# Reading an antibody interface on a lipoyl-binding domain

The target is a lipoyl-binding domain-containing protein from the Terrabacteria group, possibly just one domain of it. The site spans strands carrying acidic, basic and hydrophobic side chains, along with nearby loops and the proline-rich tail.

Target sequence: MLYEVTMPKLGMTMEEGEIVEWHVQEGDYVREGDLVLTILTEKATVEIESPMSGRVVEIRVEAGEVVPIGEVVAVVDLDAPPPE

Starting antibody Fv: VH: DVQLQESGPSLVKPSQTLSLTCSVTGDPITGVFWSWIRKFPGNRLEYMGYVSYSGSTYYNPSLKSRISITRDTSKNQYYLDLNSVTTEDTATYYCANSSFDYWGQGTLVTVSA VL: DIVLTQSPATLSVTPGNSVSLSCRASQSVSDNLHWYQQKSHESPRLLIKYTTYRESGIPSRFSGSGSGTDFTLSINSVETEDFGMYFCQQYGLRGTTFGGGTKLEIK

The two are predicted to dock like this:
Amino acid sequence: MLYEVTMPKLGMTMEEGEIVEWHVQEGDYVREGDLVLTILTEKATVEIESPMSGRVVEIRVEAGEVVPIGEVVAVVDLDAPPPE
Amino acid sequence: DVQLQESGPSLVKPSQTLSLTCSVTGDPITGVFWSWIRKFPGNRLEYMGYVSYSGSTYYNPSLKSRISITRDTSKNQYYLDLNSVTTEDTATYYCANSSFDYWGQGTLVTVSA
Amino acid sequence: DIVLTQSPATLSVTPGNSVSLSCRASQSVSDNLHWYQQKSHESPRLLIKYTTYRESGIPSRFSGSGSGTDFTLSINSVETEDFGMYFCQQYGLRGTTFGGGTKLEIK
């Protein structure tokens, strides 16, 4: 199962966010709770953790880009086995 | 189970558009991206691109603006259009899910005058 | 692009013997490497994903190993149904590439 990670809505008036930093790269395995990216909203920087375990198979948006809420920023393979 | 079947013309003339359909039947799978892959004479495989369940697309840069992958979710069909073909586009074309554990049977397309 | 070089191009084997097929990447792919079998007039069949994980229904005589740039598909005690083409793939949605293949044929 592939899961599309989107720019989250973190406030009632939020319409977009900036990718400040990716803490993972394509090919990395992430576990639930791992830090994945830092975003900037109008009011604050926010650290986003992975809600589930999987392998990052695609990062679609680079650091420094501003994207609207709901835009796909990454793809995770939830069926990928964890590394040993 | 999911079954994939490619359909379309087996012969296309140079400079025309190659258009193929992937028909998907069986139990629906959630979170699936649908890919097109082709195999050239001499057994070289090339990944062409995908369309996701949200409608997002990726195209192999080697195909540049010649490729379009679209969908009709009401028919559970996925489409490949490849413009301005040459004889070098002669290949067997496959559709597959993006985990590549389900493939169609493939359809040979020959580009010839 | 990441180039995958498979060797040998052709491997002749008597059924019952074991073989190893090589896939070398031009740069590290970590463990994001898959193996496929394709017999004549058939579609590719996924054998091994993420270097070592055998797909459901694949016989235990197939195994994968390696990391980084050097990968191996091993077939222990080759059976007559195993003859055909074998491809490696570096797996990524956006940058996925395939090796040129190894033909496994009867000696």

Binder residues are marked HC (heavy chain) or LC (light chain) and numbered sequentially along each chain; unmarked residues are the target's. All structures and binding effects here are computed, not measured. Each mutant is compared with the working design, the best one so far.

## Around Glu58 and Glu4

HC Tyr50 hydrogen-bonds to Glu58 and Arg60, and LC Arg94 rests against Glu58. Can HC Tyr50→Trp with LC Arg94→Asp be considered beneficial?

Prediction: No, it is very detrimental. No reliable binding pose emerges. Tryptophan lacks the hydroxyl, and aspartate may repel Glu58.

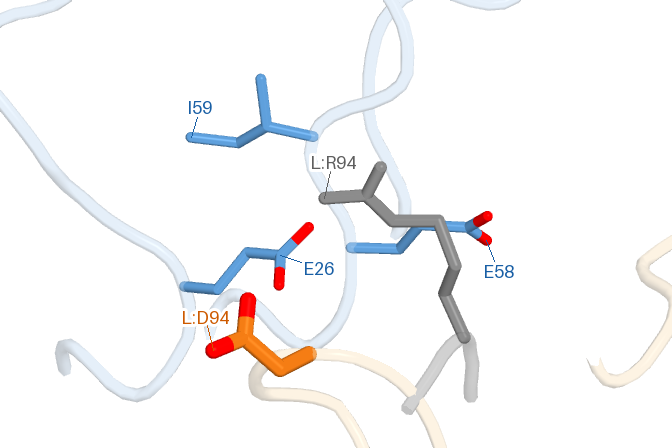
LC Arg94→Asp near Glu26, Glu58 and Ile59, overlaid on the earlier pose, with the old side chain gray, the new orange and target residues blue. The close-ups each come from a single predicted structure, whose polar contacts are dashed; some don't hold up in repeat predictions, and the text doesn't count them.

HC Tyr53 lies against Glu4 and hydrogen-bonds to its backbone, while HC Ser56 grazes Glu4, Arg60 and Val72. What should we expect from HC Tyr53→Ser with HC Ser56→Tyr?

Prediction: Probably diminished binding. The pose becomes uncertain, so contacts cannot explain the loss, though a ring at HC 56 might crowd the site.

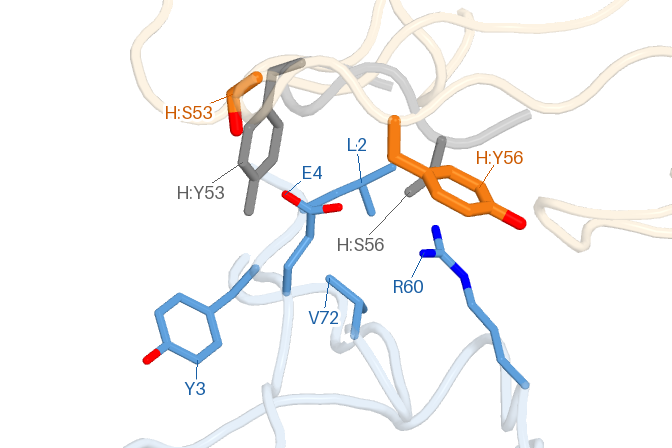
HC Tyr53→Ser and HC Ser56→Tyr near Glu4, Arg60 and Val72.

## The N-terminus and the Val57 patch

HC Thr30 brushes Met1, and LC Gly92 brushes Val57. Imagine a mutant with HC Thr30→Ala and LC Gly92→Phe: how would its affinity compare?

Prediction: Roughly unchanged. HC Ala30 remains marginal, and LC Phe92 leans on Glu26, perhaps too polar a partner to reward a ring. Neither is kept.

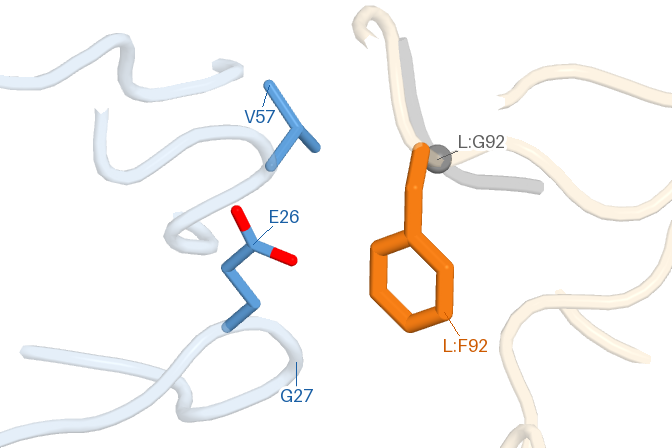
LC Gly92→Phe near Glu26, Gly27 and Val57.

HC Val32 and LC Thr96 have no lasting target contact, and HC Ser98 only skims Leu2. Would HC Val32→Asp, HC Ser98→Gly and LC Thr96→Ser hurt binding?

Prediction: No, they should help, and all three join the working design. The contacts don't explain why: the new residues add none, and HC Gly31 loses its backbone hydrogen bond with Leu2.

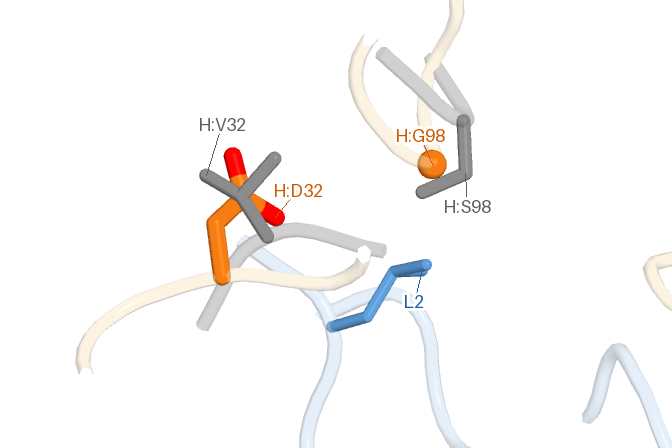
HC Ser98→Gly and HC Val32→Asp near Leu2.

HC Tyr53 still holds Glu4, while LC Asn32 now only grazes Gly27 and Arg55. Might HC Tyr53→Ala with LC Asn32→Phe bind more poorly?

Prediction: No, it should bind far better, and it becomes the working design. LC Phe32 settles on Gly27 and Val57, plausibly because glycine leaves room for a ring beside the hydrophobic valine. HC Ala53 hardly reaches Glu4, but HC Ser54 gains a backbone hydrogen bond to it. HC Asp32 now contacts Met1 and hydrogen-bonds to Leu2's backbone, so the smaller HC 53 may let these loops reseat.

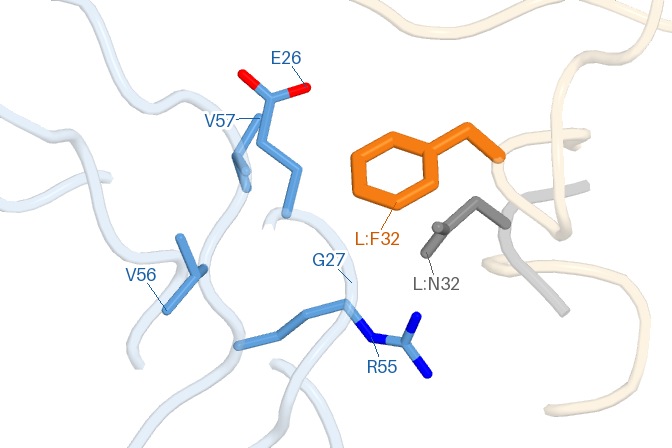
LC Asn32→Phe near Gly27, Arg55 and Val57.

## Across the central strands

HC Ile29 and HC Tyr58 make no consistent contact, and HC Ser56 skims Glu4 and Arg60. After HC Ile29→Lys, HC Ser56→Leu and HC Tyr58→Arg, does binding go down?

Prediction: No, it stays level, and the working design stands. HC Lys29 stays uninvolved, and HC Leu56 packs against Val72. HC Arg58 forms a salt bridge with Glu58 but sits near the like-charged Arg60, while LC Lys49 loses its bridge to Asp77. Gains and costs may cancel.

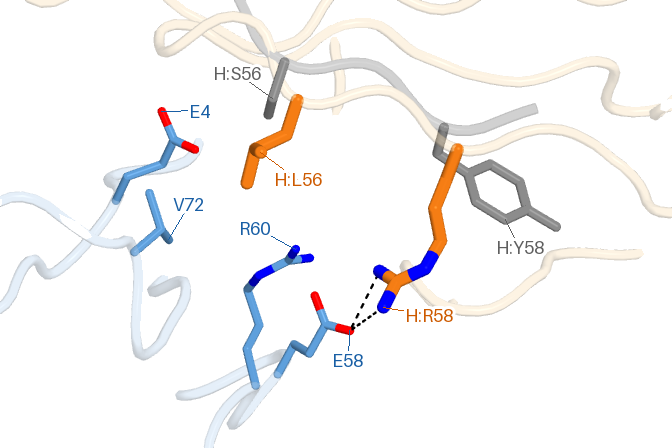
HC Ser56→Leu and HC Tyr58→Arg near Glu58, Arg60 and Val72.

HC Phe33 covers Leu2, Glu4 and Val75, LC Tyr53 lies on Pro81, and LC Tyr91 meets Val57. Can HC Phe33→Leu, LC Tyr53→Val and LC Tyr91→Leu count as beneficial?

Prediction: No, they are strongly detrimental. The complex has no dependable pose. Smaller aliphatic side chains probably cannot cover what the rings did, though no single swap can be blamed.

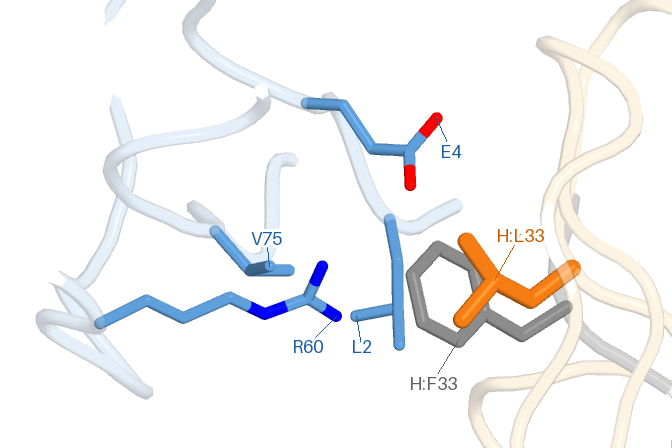
HC Phe33→Leu near Leu2, Glu4 and Val75.

HC Ser54 hydrogen-bonds to Glu4, HC Ser56 skims Glu4 and Arg60, and LC Leu93 nestles among Leu2, Val57, Glu58 and Val75. What is the expected outcome of HC Ser54→Met, HC Ser56→Arg and LC Leu93→Lys?

Prediction: Probably much diminished binding. HC Met54 reaches Thr6 but keeps only the backbone hydrogen bond to Glu4, and HC Arg56 lies on Val72. LC Lys93 retains just Glu58, likely because its charge suits the hydrophobic patch poorly. LC Arg94 also loses Glu26 and Glu58.

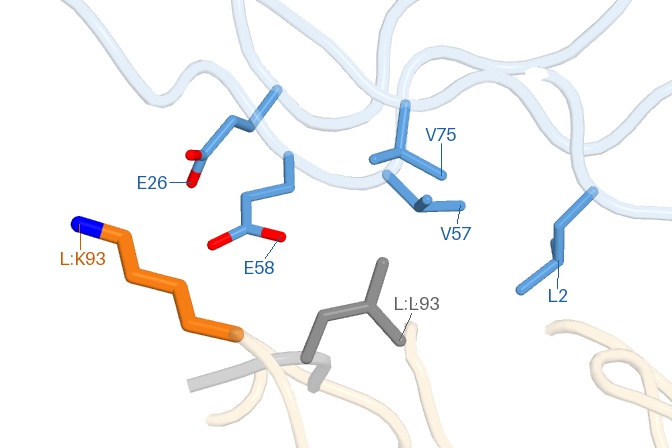
LC Leu93→Lys near Leu2, Val57, Glu58 and Val75.

## Charges and rings at the edges

HC Gly98 brushes Leu2, HC Asp101 sits near the like-charged Asp79, and LC Asp31 forms a salt bridge with Arg55. How would a version with HC Gly98→Glu, HC Asp101→Glu and LC Asp31→Thr compare?

Prediction: Much lower affinity. HC Glu98 presses on Leu2, HC Glu101 approaches both Asp77 and Asp79, and LC Thr31 lets go of Arg55. More repulsion and a lost salt bridge are plausible causes.

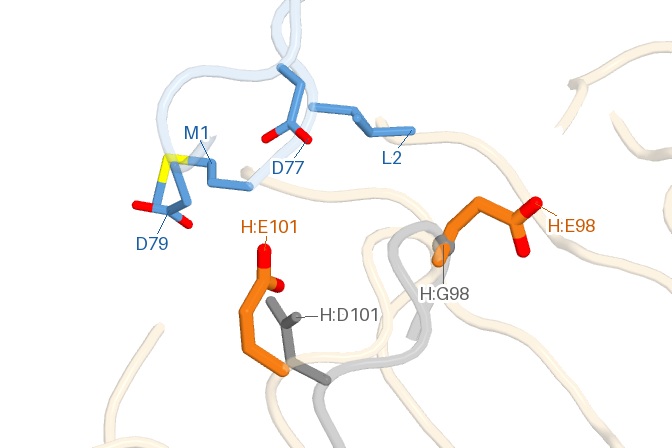
HC Asp101→Glu and HC Gly98→Glu near Leu2, Asp77 and Asp79.

HC Asp32 holds Met1 and Leu2's backbone, HC Ala53 grazes Glu4, and LC Phe32 covers Gly27 and Val57. Would HC Asp32→Val, HC Ala53→Tyr and LC Phe32→Asn hurt?

Prediction: Yes, badly. With these starting residues back, HC Val32 and LC Asn32 make only glancing contacts, and HC Tyr53 makes no stable one. Hydrogen bonds gained elsewhere apparently cannot replace the lost packing and the bond to Leu2.

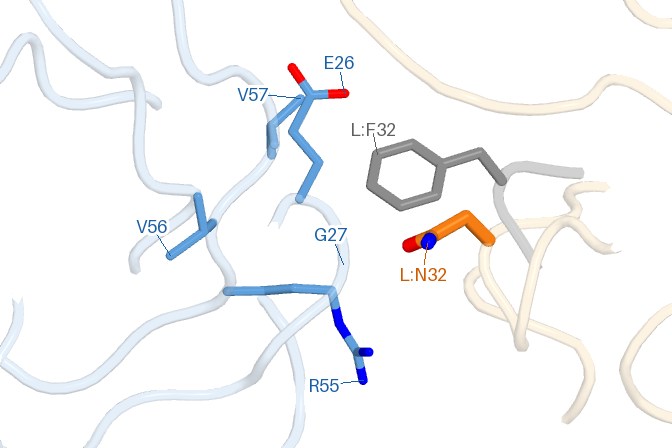
LC Phe32→Asn near Gly27, Arg55 and Val57.

HC Tyr50 hydrogen-bonds to Arg60, HC Gly98 skims Leu2, and LC Leu93 fills the patch around Val57 and Val75. Might HC Tyr50→Ala, HC Gly98→Arg and LC Leu93→Phe bind more poorly?

Prediction: Yes, far poorer binding is expected. No convincing pose is found. Alanine may leave a gap, while arginine and phenylalanine may crowd the region around Leu2.

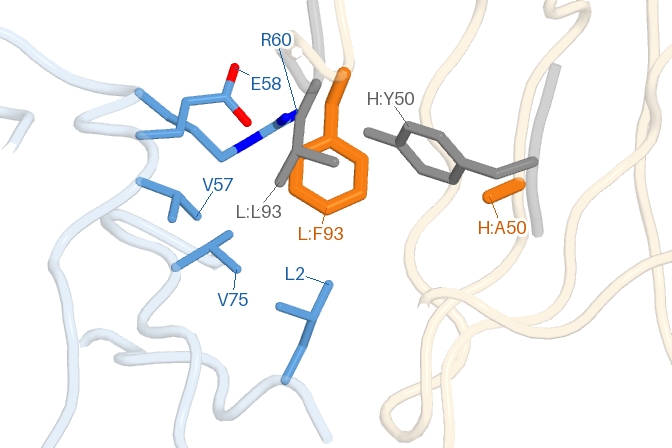
LC Leu93→Phe and HC Tyr50→Ala near Leu2, Val57, Arg60 and Val75.

HC Ser56 skims Glu4 and Arg60, LC Asp31 pairs with Arg55, and LC Tyr53 rests on Pro81. Does binding drop after HC Ser56→Thr, LC Asp31→Glu and LC Tyr53→Arg?

Prediction: Yes, sharply. Without a trustworthy pose, the cause is unclear. Glutamate keeps the charge but changes the reach, and arginine gives up the aromatic face that typically suits proline.

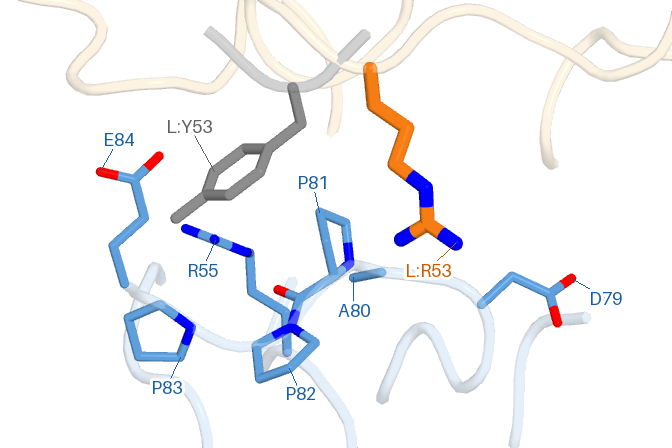
LC Tyr53→Arg near Arg55, Asp79 and Pro81.

## The first two heavy-chain loops and their light-chain partners

HC Gly31 brushes Met1 and Leu2, HC Ala53 grazes Glu4, and LC Phe32 covers Gly27 and Val57. Can HC Gly31→Asn, HC Ala53→Leu and LC Phe32→Asn be regarded as beneficial?

Prediction: No, they are very detrimental. HC Asn31 has no settled contact, HC Leu53 presses on Glu4, and LC Asn32 loses Val57. HC Asp32 also releases Met1 and Leu2. Again, a larger HC 53 and the missing ring are both suspects.

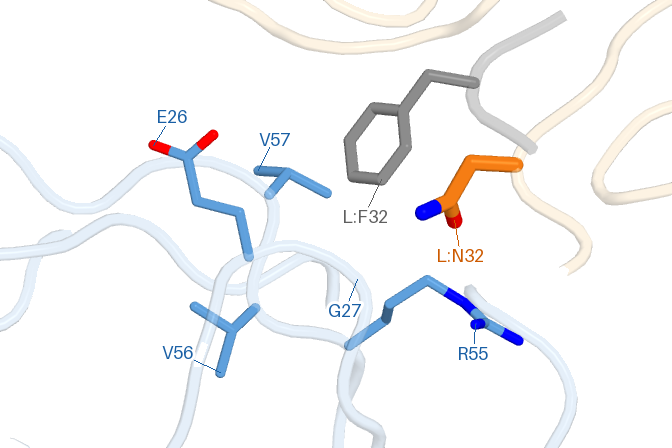
LC Phe32→Asn beside Glu26, Gly27 and Val57.

HC Gly31 lightly touches Met1 and Leu2, and LC Asp31 bridges to Arg55. What should HC Gly31→Thr with LC Asp31→Lys do?

Prediction: Probably diminish binding. HC Thr31 stays as marginal as glycine, while LC Lys31 makes no lasting contact. Losing the acidic partner for Arg55 is the likelier cause.

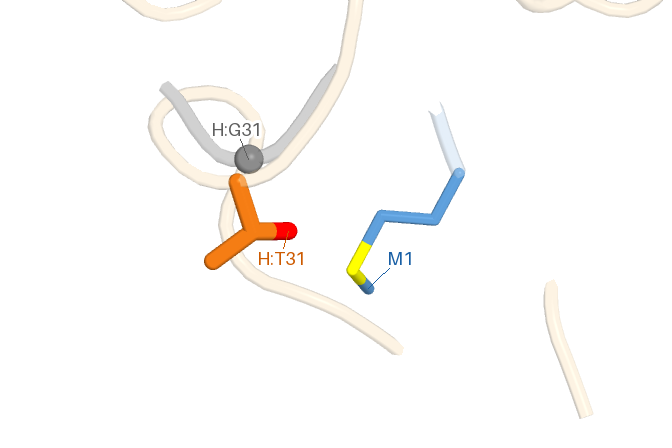
HC Gly31→Thr near Met1.

HC Asp32 holds Met1 and Leu2, HC Ser54 hydrogen-bonds to Glu4, and LC Tyr53 lies on Pro81. Imagine HC Asp32→Ile, HC Ser54→Arg and LC Tyr53→Lys: how would affinity compare?

Prediction: Much lower. HC Arg54 forms a salt bridge with Glu4, and LC Lys53 keeps Pro81 while bonding to Asp79's backbone. But HC Ile32 loses the bond to Leu2, LC Lys49 loses Asp77, and LC Tyr50 slips off Arg55. The new pairings apparently don't compensate.

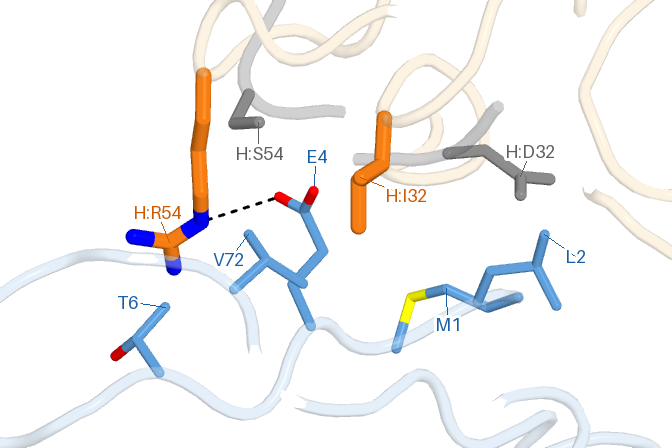
HC Ser54→Arg and HC Asp32→Ile near Met1, Leu2, Glu4 and Thr6.

HC Gly31 skims Met1 and Leu2, HC Ser52 hydrogen-bonds to Glu4, and LC Tyr50 lies across Arg55, Asp77 and Ala80, bonding to Asp77. Would HC Gly31→Val, HC Ser52→Arg and LC Tyr50→Asn hurt?

Prediction: Yes, severely. No credible pose results. Arginine may be too long for the serine's spot, and asparagine too short to replace the tyrosine.

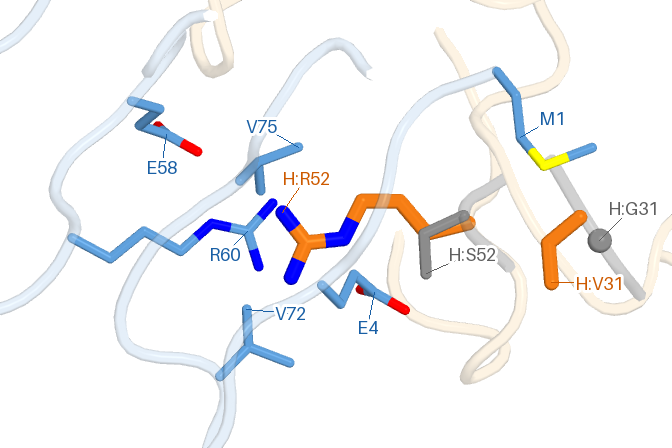
HC Ser52→Arg and HC Gly31→Val near Met1, Glu4 and Val75, overlaid on the earlier pose.

HC Thr30 now has no regular contact, HC Gly31 brushes Met1 and Leu2, and HC Ser56 skims Glu4 and Arg60. Might HC Thr30→Ser, HC Gly31→Asn and HC Ser56→Leu bind more poorly?

Prediction: No, this mutant should bind better, and it becomes the working design. HC Ser30 and HC Asn31 stay peripheral, and HC Tyr50 loses its bond to Arg60. HC Leu56 meets Val72, a hydrophobic match that may explain the gain, although it brought no net benefit with different companions earlier.

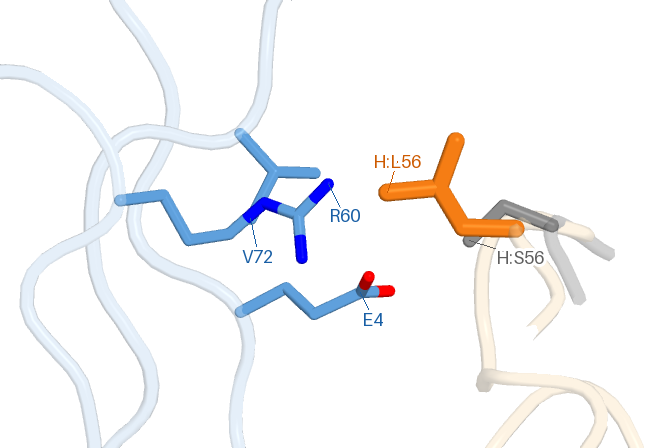
HC Ser56→Leu near Glu4, Arg60 and Val72.

HC Asp32 holds Met1 and Leu2's backbone, and HC Leu56 rests on Val72. After HC Asp32→Thr and HC Leu56→Ser, does binding go down?

Prediction: Yes, it does. HC Thr32 keeps the hydrogen bond but loses Met1, HC Ser56 leaves Val72, and LC Leu93 loses Leu2. Reduced packing is a likely reason, along with the broken bridge between LC Lys49 and Asp77.

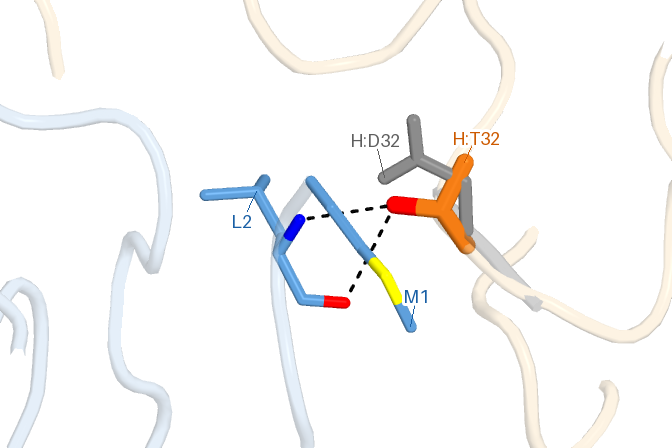
HC Asp32→Thr near Met1 and Leu2.

## What this target wants

The best design carries HC Ser30, Asn31, Asp32, Ala53, Leu56 and Gly98, with LC Phe32 and Ser96. It has a confidently modelled interface and is predicted to bind far better than the start.

Final sequence: VH: DVQLQESGPSLVKPSQTLSLTCSVTGDPISNDFWSWIRKFPGNRLEYMGYVSASGLTYYNPSLKSRISITRDTSKNQYYLDLNSVTTEDTATYYCANGSFDYWGQGTLVTVSA VL: DIVLTQSPATLSVTPGNSVSLSCRASQSVSDFLHWYQQKSHESPRLLIKYTTYRESGIPSRFSGSGSGTDFTLSINSVETEDFGMYFCQQYGLRGSTFGGGTKLEIK

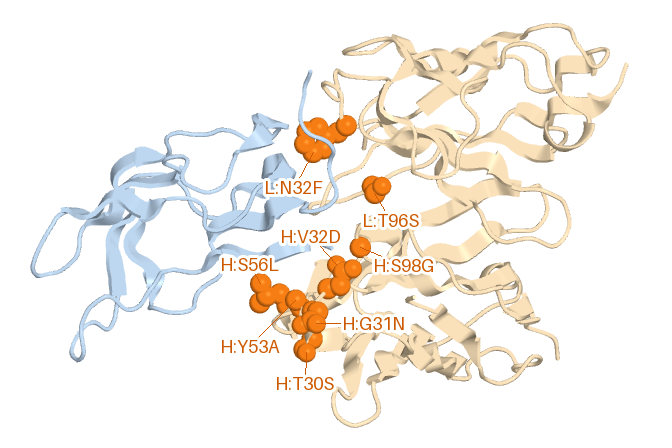
The final complex, with the target pale blue, the binder pale orange and side chains that differ from the start as orange spheres.

Because mutations came in groups, each position's role is an inference. The predictions favor hydrophobic cover: HC Phe33 and LC Leu93 over Leu2 and Val75, LC Phe32 on Gly27 and Val57, and HC Leu56 on Val72. Tyrosines suit LC 50, beside Arg55 and Asp77, and LC 53, against Pro81.

Around Glu4, they favor small residues, with serines at HC 52 and 54 and alanine at HC 53. HC Asp32 suits the N-terminus. The favored charge pairs are LC Asp31 with Arg55, LC Lys49 with Asp77, and LC Arg94 with Glu26 and Glu58.

The predictions argue against bulk at HC 52–54 or HC 98, lysine in the hydrophobic patch, more acidic reach toward Asp77 and Asp79, and giving up the rings and charge pairs above.